Student: What surface does this 79-residue minibinder cover on the DUF5615 domain-containing protein from a Thermoproteota archaeon?

The target sequence is: MKLGEVRSDSSKLIAFFDSSIPRHMFFSVNRRLKMIGYRGVWAPASPVGGAASLDEAAEYCSKRGIPVIVTMRRRAMGLRELHGVKVIYLDKRARRSTNKVIARIFEVLRHES

The starting binder is: DKKKLFKILLKLFKKLFPKDAKDIFKELDEAEKSSSEELEEALSVLLIFLLHHPNFKKELKKASPEDAKIVEKYIKEFQ

Predicted starting complex, target first:
């Protein structure tokens, strides 16, 4: 999909949270994203499913124009990008900090502009 | 210094996001009392929210010149 073919609200769906992200953490972050006109999607509640690999998630995001994957999978440690999609690795400490996750998402997005 | 900035941004946040602030106010307030890293993260989040609000600049102009100067300095550093 070309960048210009994404709907005018592509800035609204900005992050994919894989199954390593606890449900309560996804909802906490997503509530805040919605306050400013964005949202995320959580793998277990998505067409790709909770069993999706990181590669499958990145392929899905690339096709849908989702710019960021958020994951706690150790495979993502040190990984910045997969299939053109930015990857944010969260360690156990970040798991409890909604602010850290939001700050990281927008830090990554700022560097793209 | 940064605690003063936090109080200014939080006041503006409560004014501009009154319906939403109650849900996250406790979490933001706890971040002020935590490590300097957690304070920086909370400041970043507050600024992100404020910059997305159409009336932020207008409300900032209503703040004292001293407070407005502090916020404008932080915006420049935030990029």
């Amino acid at each position: 999909m070309k960048l210009g073919e994404v709907r005018s609200d592509s800035s609204k769906l900005i992050a994919f949270f894989d199954s390593s992200i606890p449900r309560h953490m996804f909802f906490s972050v997503n509530r805040r994203l919605k306050m400013i006109g964005y949202r995320g999607v959580w793998a277990p509640a998505s067409p790709v499913g909770g069993a999706a690999s990181l590669d499958e998630a990145a392929e899905y995001c690339s096709k849908r124009g989702i710019p960021v994957i958020v994951t706690m999978r150790r495979r993502a440690m040190g990984l910045r990008e997969l299939h053109g999609v930015k990857v944010i690795y969260l360690d156990k400490r970040a798991r409890r900090s909604t602010n850290k996750v939001i700050a990281r998402i927008f830090e990554v997005l700022r560097h793209e502009s | 210094d940064k605690k003063k900035l936090f109080k200014i941004l939080l006041k503006l946040f409560k004014k501009l996001f009154p319906k939403d602030a109650k849900d996250i106010f406790k979490e933001l307030d706890e971040a002020e009392k935590s490590s300097s890293e957690e304070l920086e993260e909370a400041l970043s989040v507050l600024l992100i929210f404020l910059l997305h609000h159409p009336n932020f600049k207008k409300e900032l102009k209503k703040a004292s010149p001293e407070d407005a100067k502090i916020v404008e300095k932080y915006i420049k550093e935030f990029q």

Tutor: A mostly helical face, where target Met35, Ile36, Ile102 and Phe106 offer hydrophobic surface alongside positively charged Arg31, Arg32, Lys100 and Arg110. All structures and outcomes here are computed, not measured.

Student: Each step edits the current lead, the best binder so far. Binder Ala42, in helix 3, grazes target Asn99. Is isoleucine in its place harmful or helpful?

Tutor: Very harmful, the predictions suggest. No reliable binding pose emerges, perhaps because the branched side chain lacks room.

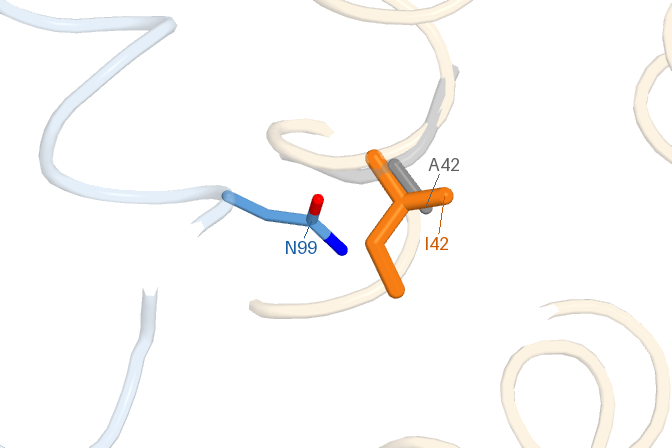
Isoleucine in place of Ala42, overlaid on the lead's pose near target Asn99, with the old side chain gray, the new orange and target residues blue. Here and below, any dashes link polar atoms that lie close in one sampled model; the text counts only contacts that most of the models share.

Student: Binder Glu37, in helix 3, forms a salt bridge with target Lys100. Would asparagine in its place mature affinity?

Tutor: No, it erodes predicted affinity. Asparagine holds no steady contact, probably for lack of a negative charge.

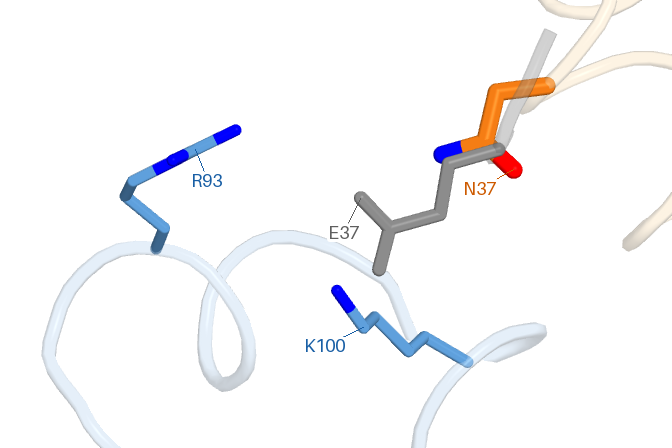
Asparagine in place of Glu37, with target Arg93 and Lys100.

Student: Binder Phe78, in helix 5, rests against target Arg110. What would you anticipate from tryptophan in its place?

Tutor: Essentially no change in predicted binding, so phenylalanine stays. The larger ring also reaches target Leu3, apparently to little benefit.

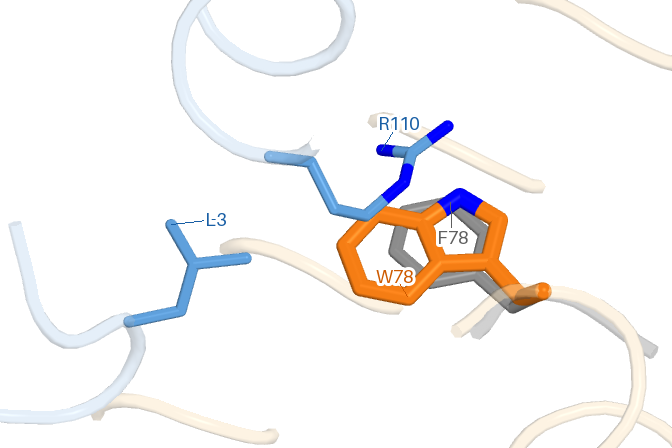
Tryptophan in place of Phe78, with target Leu3 and Arg110.

Student: Binder Glu37 and Glu41 both pair with target Lys100, and Glu41 also touches target Asn99. Is aspartate in place of Glu37, with glutamine in place of Glu41, favourable or unfavourable?

Tutor: Unfavourable, as modelled. Gln41 still touches Lys100 and binder Phe78 picks up target Leu3, but both salt bridges vanish. Aspartate may be too short, and glutamine is uncharged.

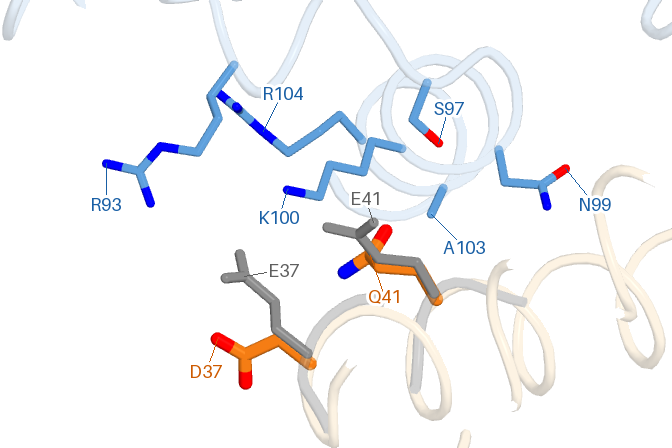
Aspartate and glutamine in place of Glu37 and Glu41, with target Asn99 and Lys100.

Student: Binder Ile24, in helix 2, and Phe49, in helix 3, contact target Arg32 and Met35, with Phe49 also reaching Ile36. Say we put lysine in place of Ile24 and tyrosine in place of Phe49. Gain, loss or no real change?

Tutor: A large predicted loss, with no convincing pose. Either edit could bring a polar group into hydrophobic packing.

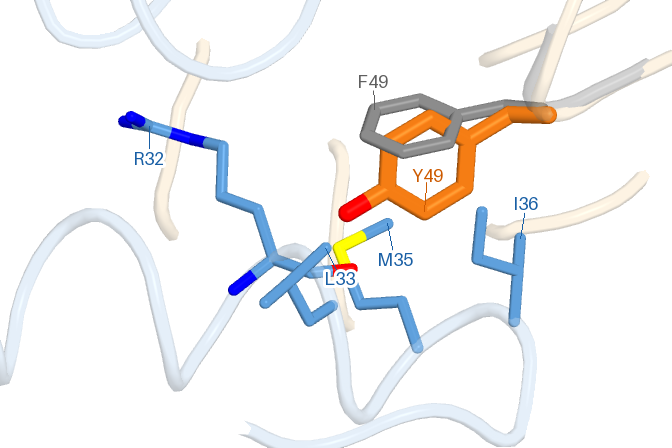
Tyrosine in place of Phe49, overlaid on the lead's pose near target Arg32, Met35 and Ile36.

Student: Binder loop residue Phe17 covers target Met35 and Ile36, while Val45, in helix 3, meets target Asn99 and Ile102. Does leucine in place of Phe17, with isoleucine in place of Val45, strengthen or weaken binding?

Tutor: The pair is predicted to weaken it. Ile45 keeps both partners, but Leu17 only brushes Met35. Binder Phe13 and Asp20 leave Met35 and Asp23 loses its bridge to target Arg31, although binder Ile24 and Phe25 gain contacts. Uncovering Met35 may be the cost.

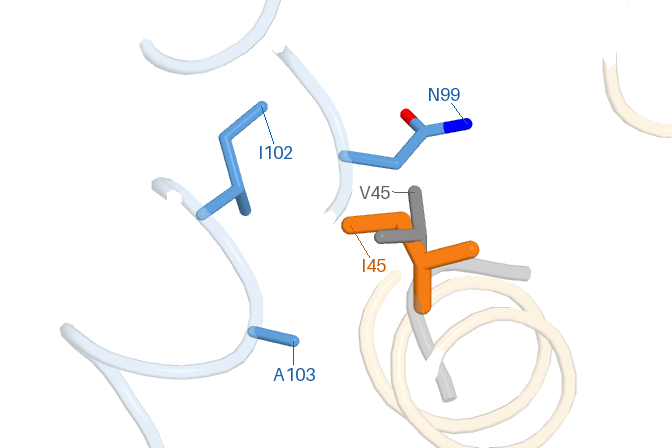
Isoleucine in place of Val45, with target Asn99, Ile102 and Ala103.

Student: Binder Phe13, in helix 1, touches target Met35, and Glu27, in helix 2, pairs with target Arg32. Is lysine in place of each harmful or helpful?

Tutor: Very harmful, by prediction, leaving no dependable pose. Both edits plausibly remove a useful contact while bringing positive charge toward a positive surface.

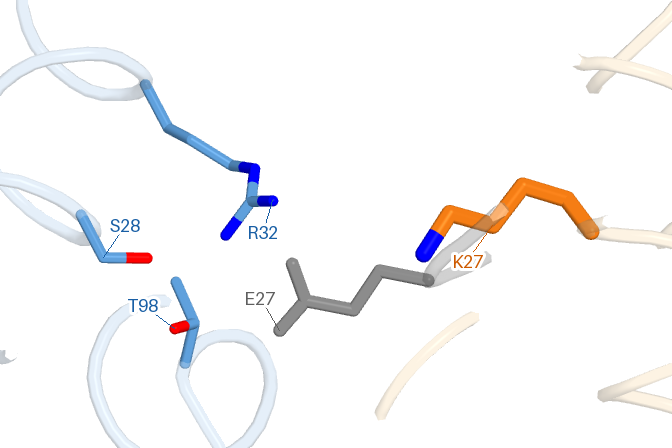
Lysine in place of Glu27, overlaid on the lead's pose near target Ser28, Arg32 and Thr98.

Student: Binder Asp23, in helix 2, bridges to target Arg31, as Glu41 does to Lys100. Would serine in place of Asp23 and lysine in place of Glu41 mature affinity?

Tutor: No, computed affinity erodes, and the pose is uncertain. Losing two acids and adding a base probably spoils the charge match.

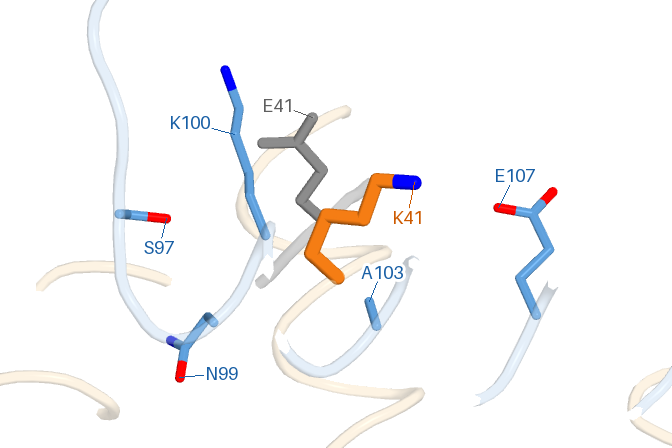
Lysine in place of Glu41, with target Asn99 and Lys100.

Student: Binder Phe17 and Ile24 both lie against target Met35. What would you anticipate from aspartate in place of Phe17 and alanine in place of Ile24?

Tutor: A predicted decline, without a settled pose. Both likely strip hydrophobic cover from Met35.

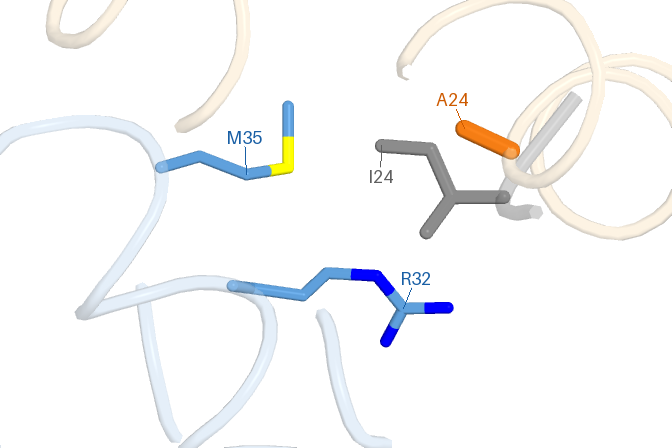
Alanine in place of Ile24, overlaid on the lead's pose near target Arg32 and Met35.

Student: Binder Ile48, in helix 3, leans on target Phe106. Is glutamate in its place favourable or unfavourable?

Tutor: Unfavourable, as computed. Glutamate keeps Phe106 and bridges to target Arg110, but binder Ile24 loses target Met35. The bridge may not repay the cost of placing a charge against an aromatic ring.

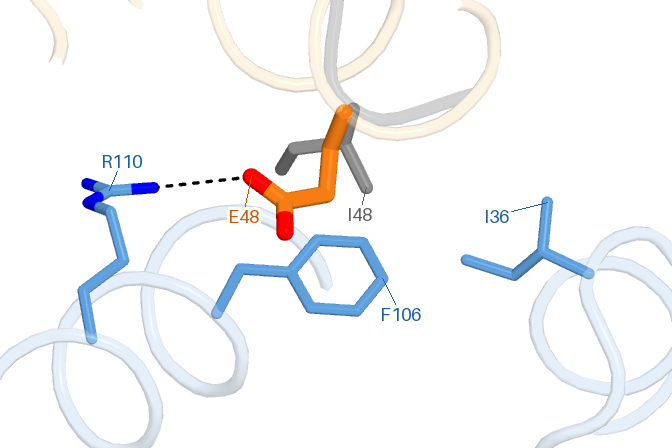
Glutamate in place of Ile48, with target Ile36, Phe106 and Arg110.

Student: Say we put tyrosine in place of both Phe17, on target Met35 and Ile36, and Phe78, on target Arg110. Gain, loss or no real change?

Tutor: A predicted gain, and this becomes the current lead. Tyr17 keeps only Met35, while Tyr78 stays against Arg110 and adds hydrogen bonds to it, including through backbone. Those bonds may explain the gain, but neither edit is tested alone.

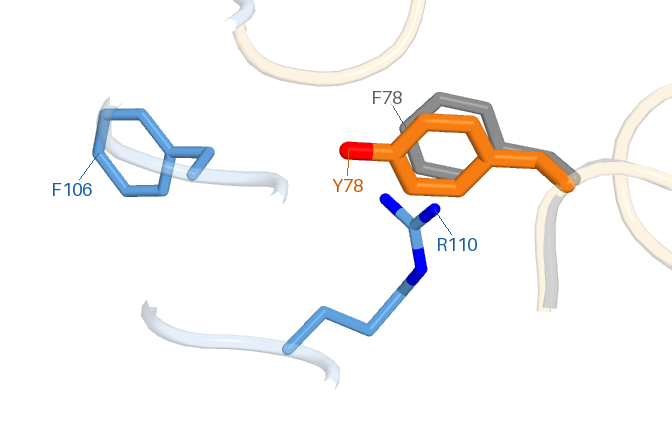
Tyrosine in place of Phe78, with target Phe106 and Arg110.

Student: Binder Leu60, in helix 4, has no lasting target contact. Does phenylalanine in its place strengthen or weaken binding?

Tutor: It is predicted to strengthen it, and joins the current lead. Phe60 has no lasting contact either, but binder Glu37, Glu38 and Glu41 now pair with target Arg95, with Glu37 leaving Lys100. Direct contact explains nothing here, though the binder's internal packing may shift.

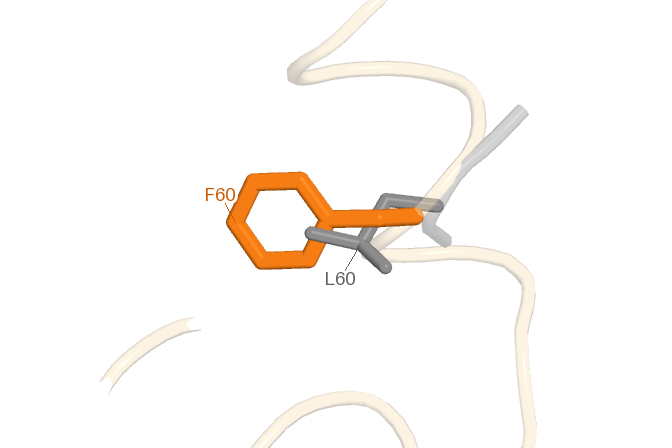
Phenylalanine in place of Leu60, with no target residue near enough to draw.

Student: Binder Glu27 pairs with target Arg32. His52, in helix 3, touches target Ile36 and Tyr38, hydrogen-bonding to the latter. Is glutamine in place of Glu27, with tryptophan in place of His52, harmful or helpful?

Tutor: Very harmful, as modelled, and no trustworthy pose remains. The lost charge, the bulky ring or both could be responsible.

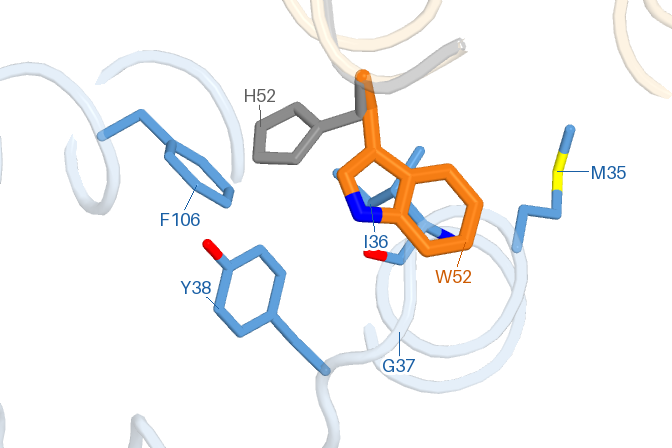
Tryptophan in place of His52, overlaid on the lead's pose near target Ile36 and Tyr38.

Student: Binder Phe49 sits against target Arg32, Met35 and Ile36. Would valine in its place mature affinity?

Tutor: No, predicted affinity falls sharply, with no clear pose. Valine is probably too short to span that patch.

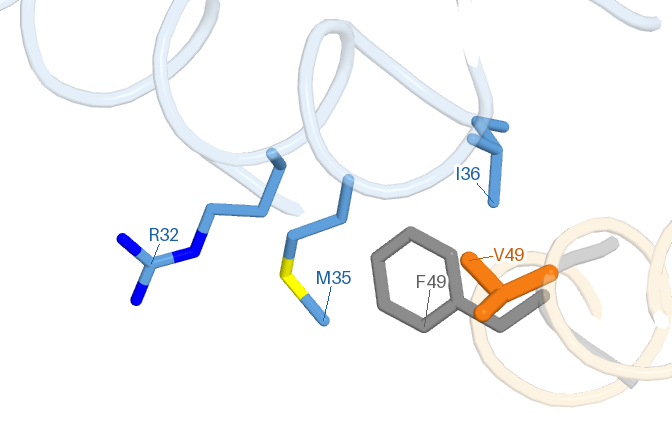
Valine in place of Phe49, overlaid on the lead's pose near target Arg32, Met35 and Ile36.

Student: What would you anticipate from asparagine in place of Phe49, on that same patch?

Tutor: A steep predicted decline, again without a reliable pose. A small polar amide seems a poor substitute for a broad hydrophobic ring.

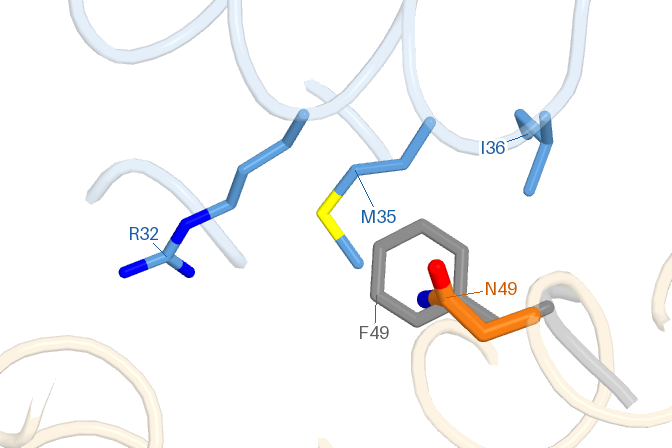
Asparagine in place of Phe49, with target Arg32, Met35 and Ile36.

Student: Binder Glu41 now bridges to target Arg95 and touches Asn99 and Lys100. Is glutamine in its place, with methionine in place of Phe49 on the Met35 patch, favourable or unfavourable?

Tutor: Unfavourable, by prediction. Gln41 keeps its packing, but it and binder Glu37 lose their Arg95 bridges. Met49 holds target Met35 and Ile36 but misses Arg32, while binder Tyr17 gains contact with Met35. Methionine may only partly replace the ring.

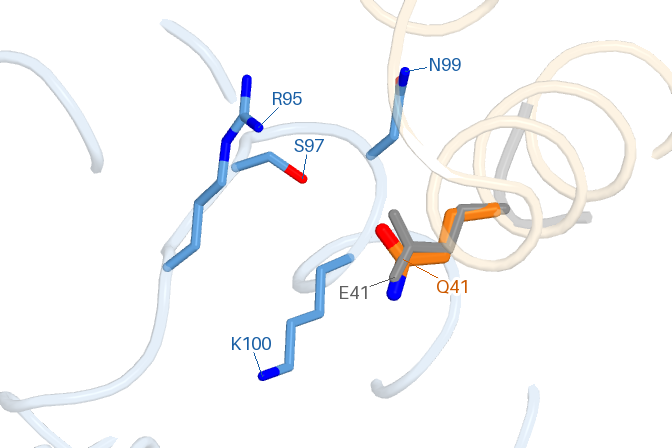
Glutamine in place of Glu41, with target Arg95, Asn99 and Lys100.

Student: Binder Asp20, in helix 2, touches target Met35. Say we put glutamate in its place, and isoleucine in place of Glu41, beside target Arg95, Asn99 and Lys100. Gain, loss or no real change?

Tutor: A predicted gain, and both edits are kept. Both positions retain their packing, and binder Tyr17 gains contact with Met35. Binder Ile24 adds target Arg31 and a backbone hydrogen bond to Arg32. The Arg95 bridges go, as does binder Val45's contact with target Ile102. Better packing may outweigh those losses, though neither edit can be credited alone.

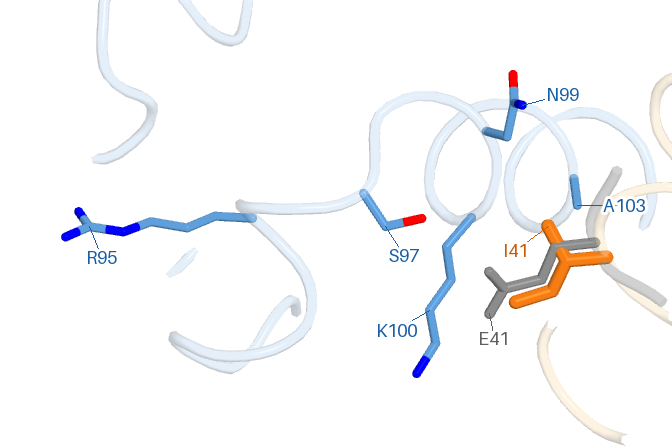
Isoleucine in place of Glu41, with target Arg95, Asn99 and Lys100.

Student: Which design is best overall?

Tutor: This one, carrying Tyr17, Glu20, Ile41, Phe60 and Tyr78. It is predicted to bind far better than the start, with a confidently modelled interface.

Its sequence is: DKKKLFKILLKLFKKLYPKEAKDIFKELDEAEKSSSEELEIALSVLLIFLLHHPNFKKEFKKASPEDAKIVEKYIKEYQ

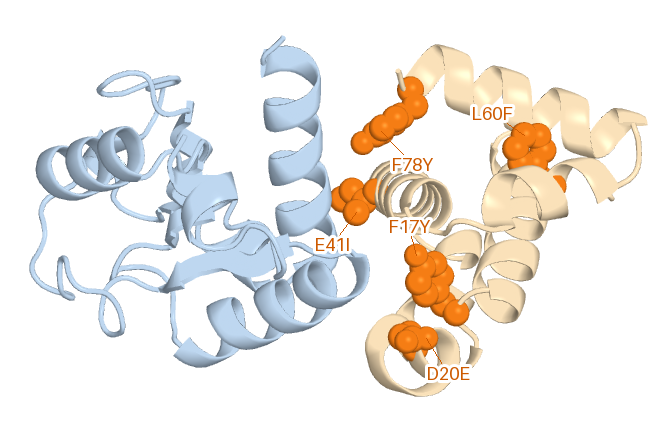
The final complex, with the target pale blue, the binder pale orange and changed side chains as orange spheres.

Student: What does this target want from a binder?

Tutor: The predictions favour hydrophobic cover around target Met35 and Ile36, most clearly from binder Phe49, supported by an aromatic residue at 17 and isoleucine at 24. Binder Ile48 suits target Phe106.

Around that core, they favour binder acids at 27 and 37 facing target Arg32 and Lys100, and hydrogen bonds from binder His52 and Tyr78 to target Tyr38 and Arg110. Binder position 41 can pack without a charge, and Phe60 appears to help indirectly. The preferences at 17, 24, 27, 41 and 52, and for tyrosine at 78, rest on paired edits and are less certain.

They disfavour isoleucine's bulk at 42, small or polar residues at 49, charges in the hydrophobic contacts, and added lysines facing this positive surface.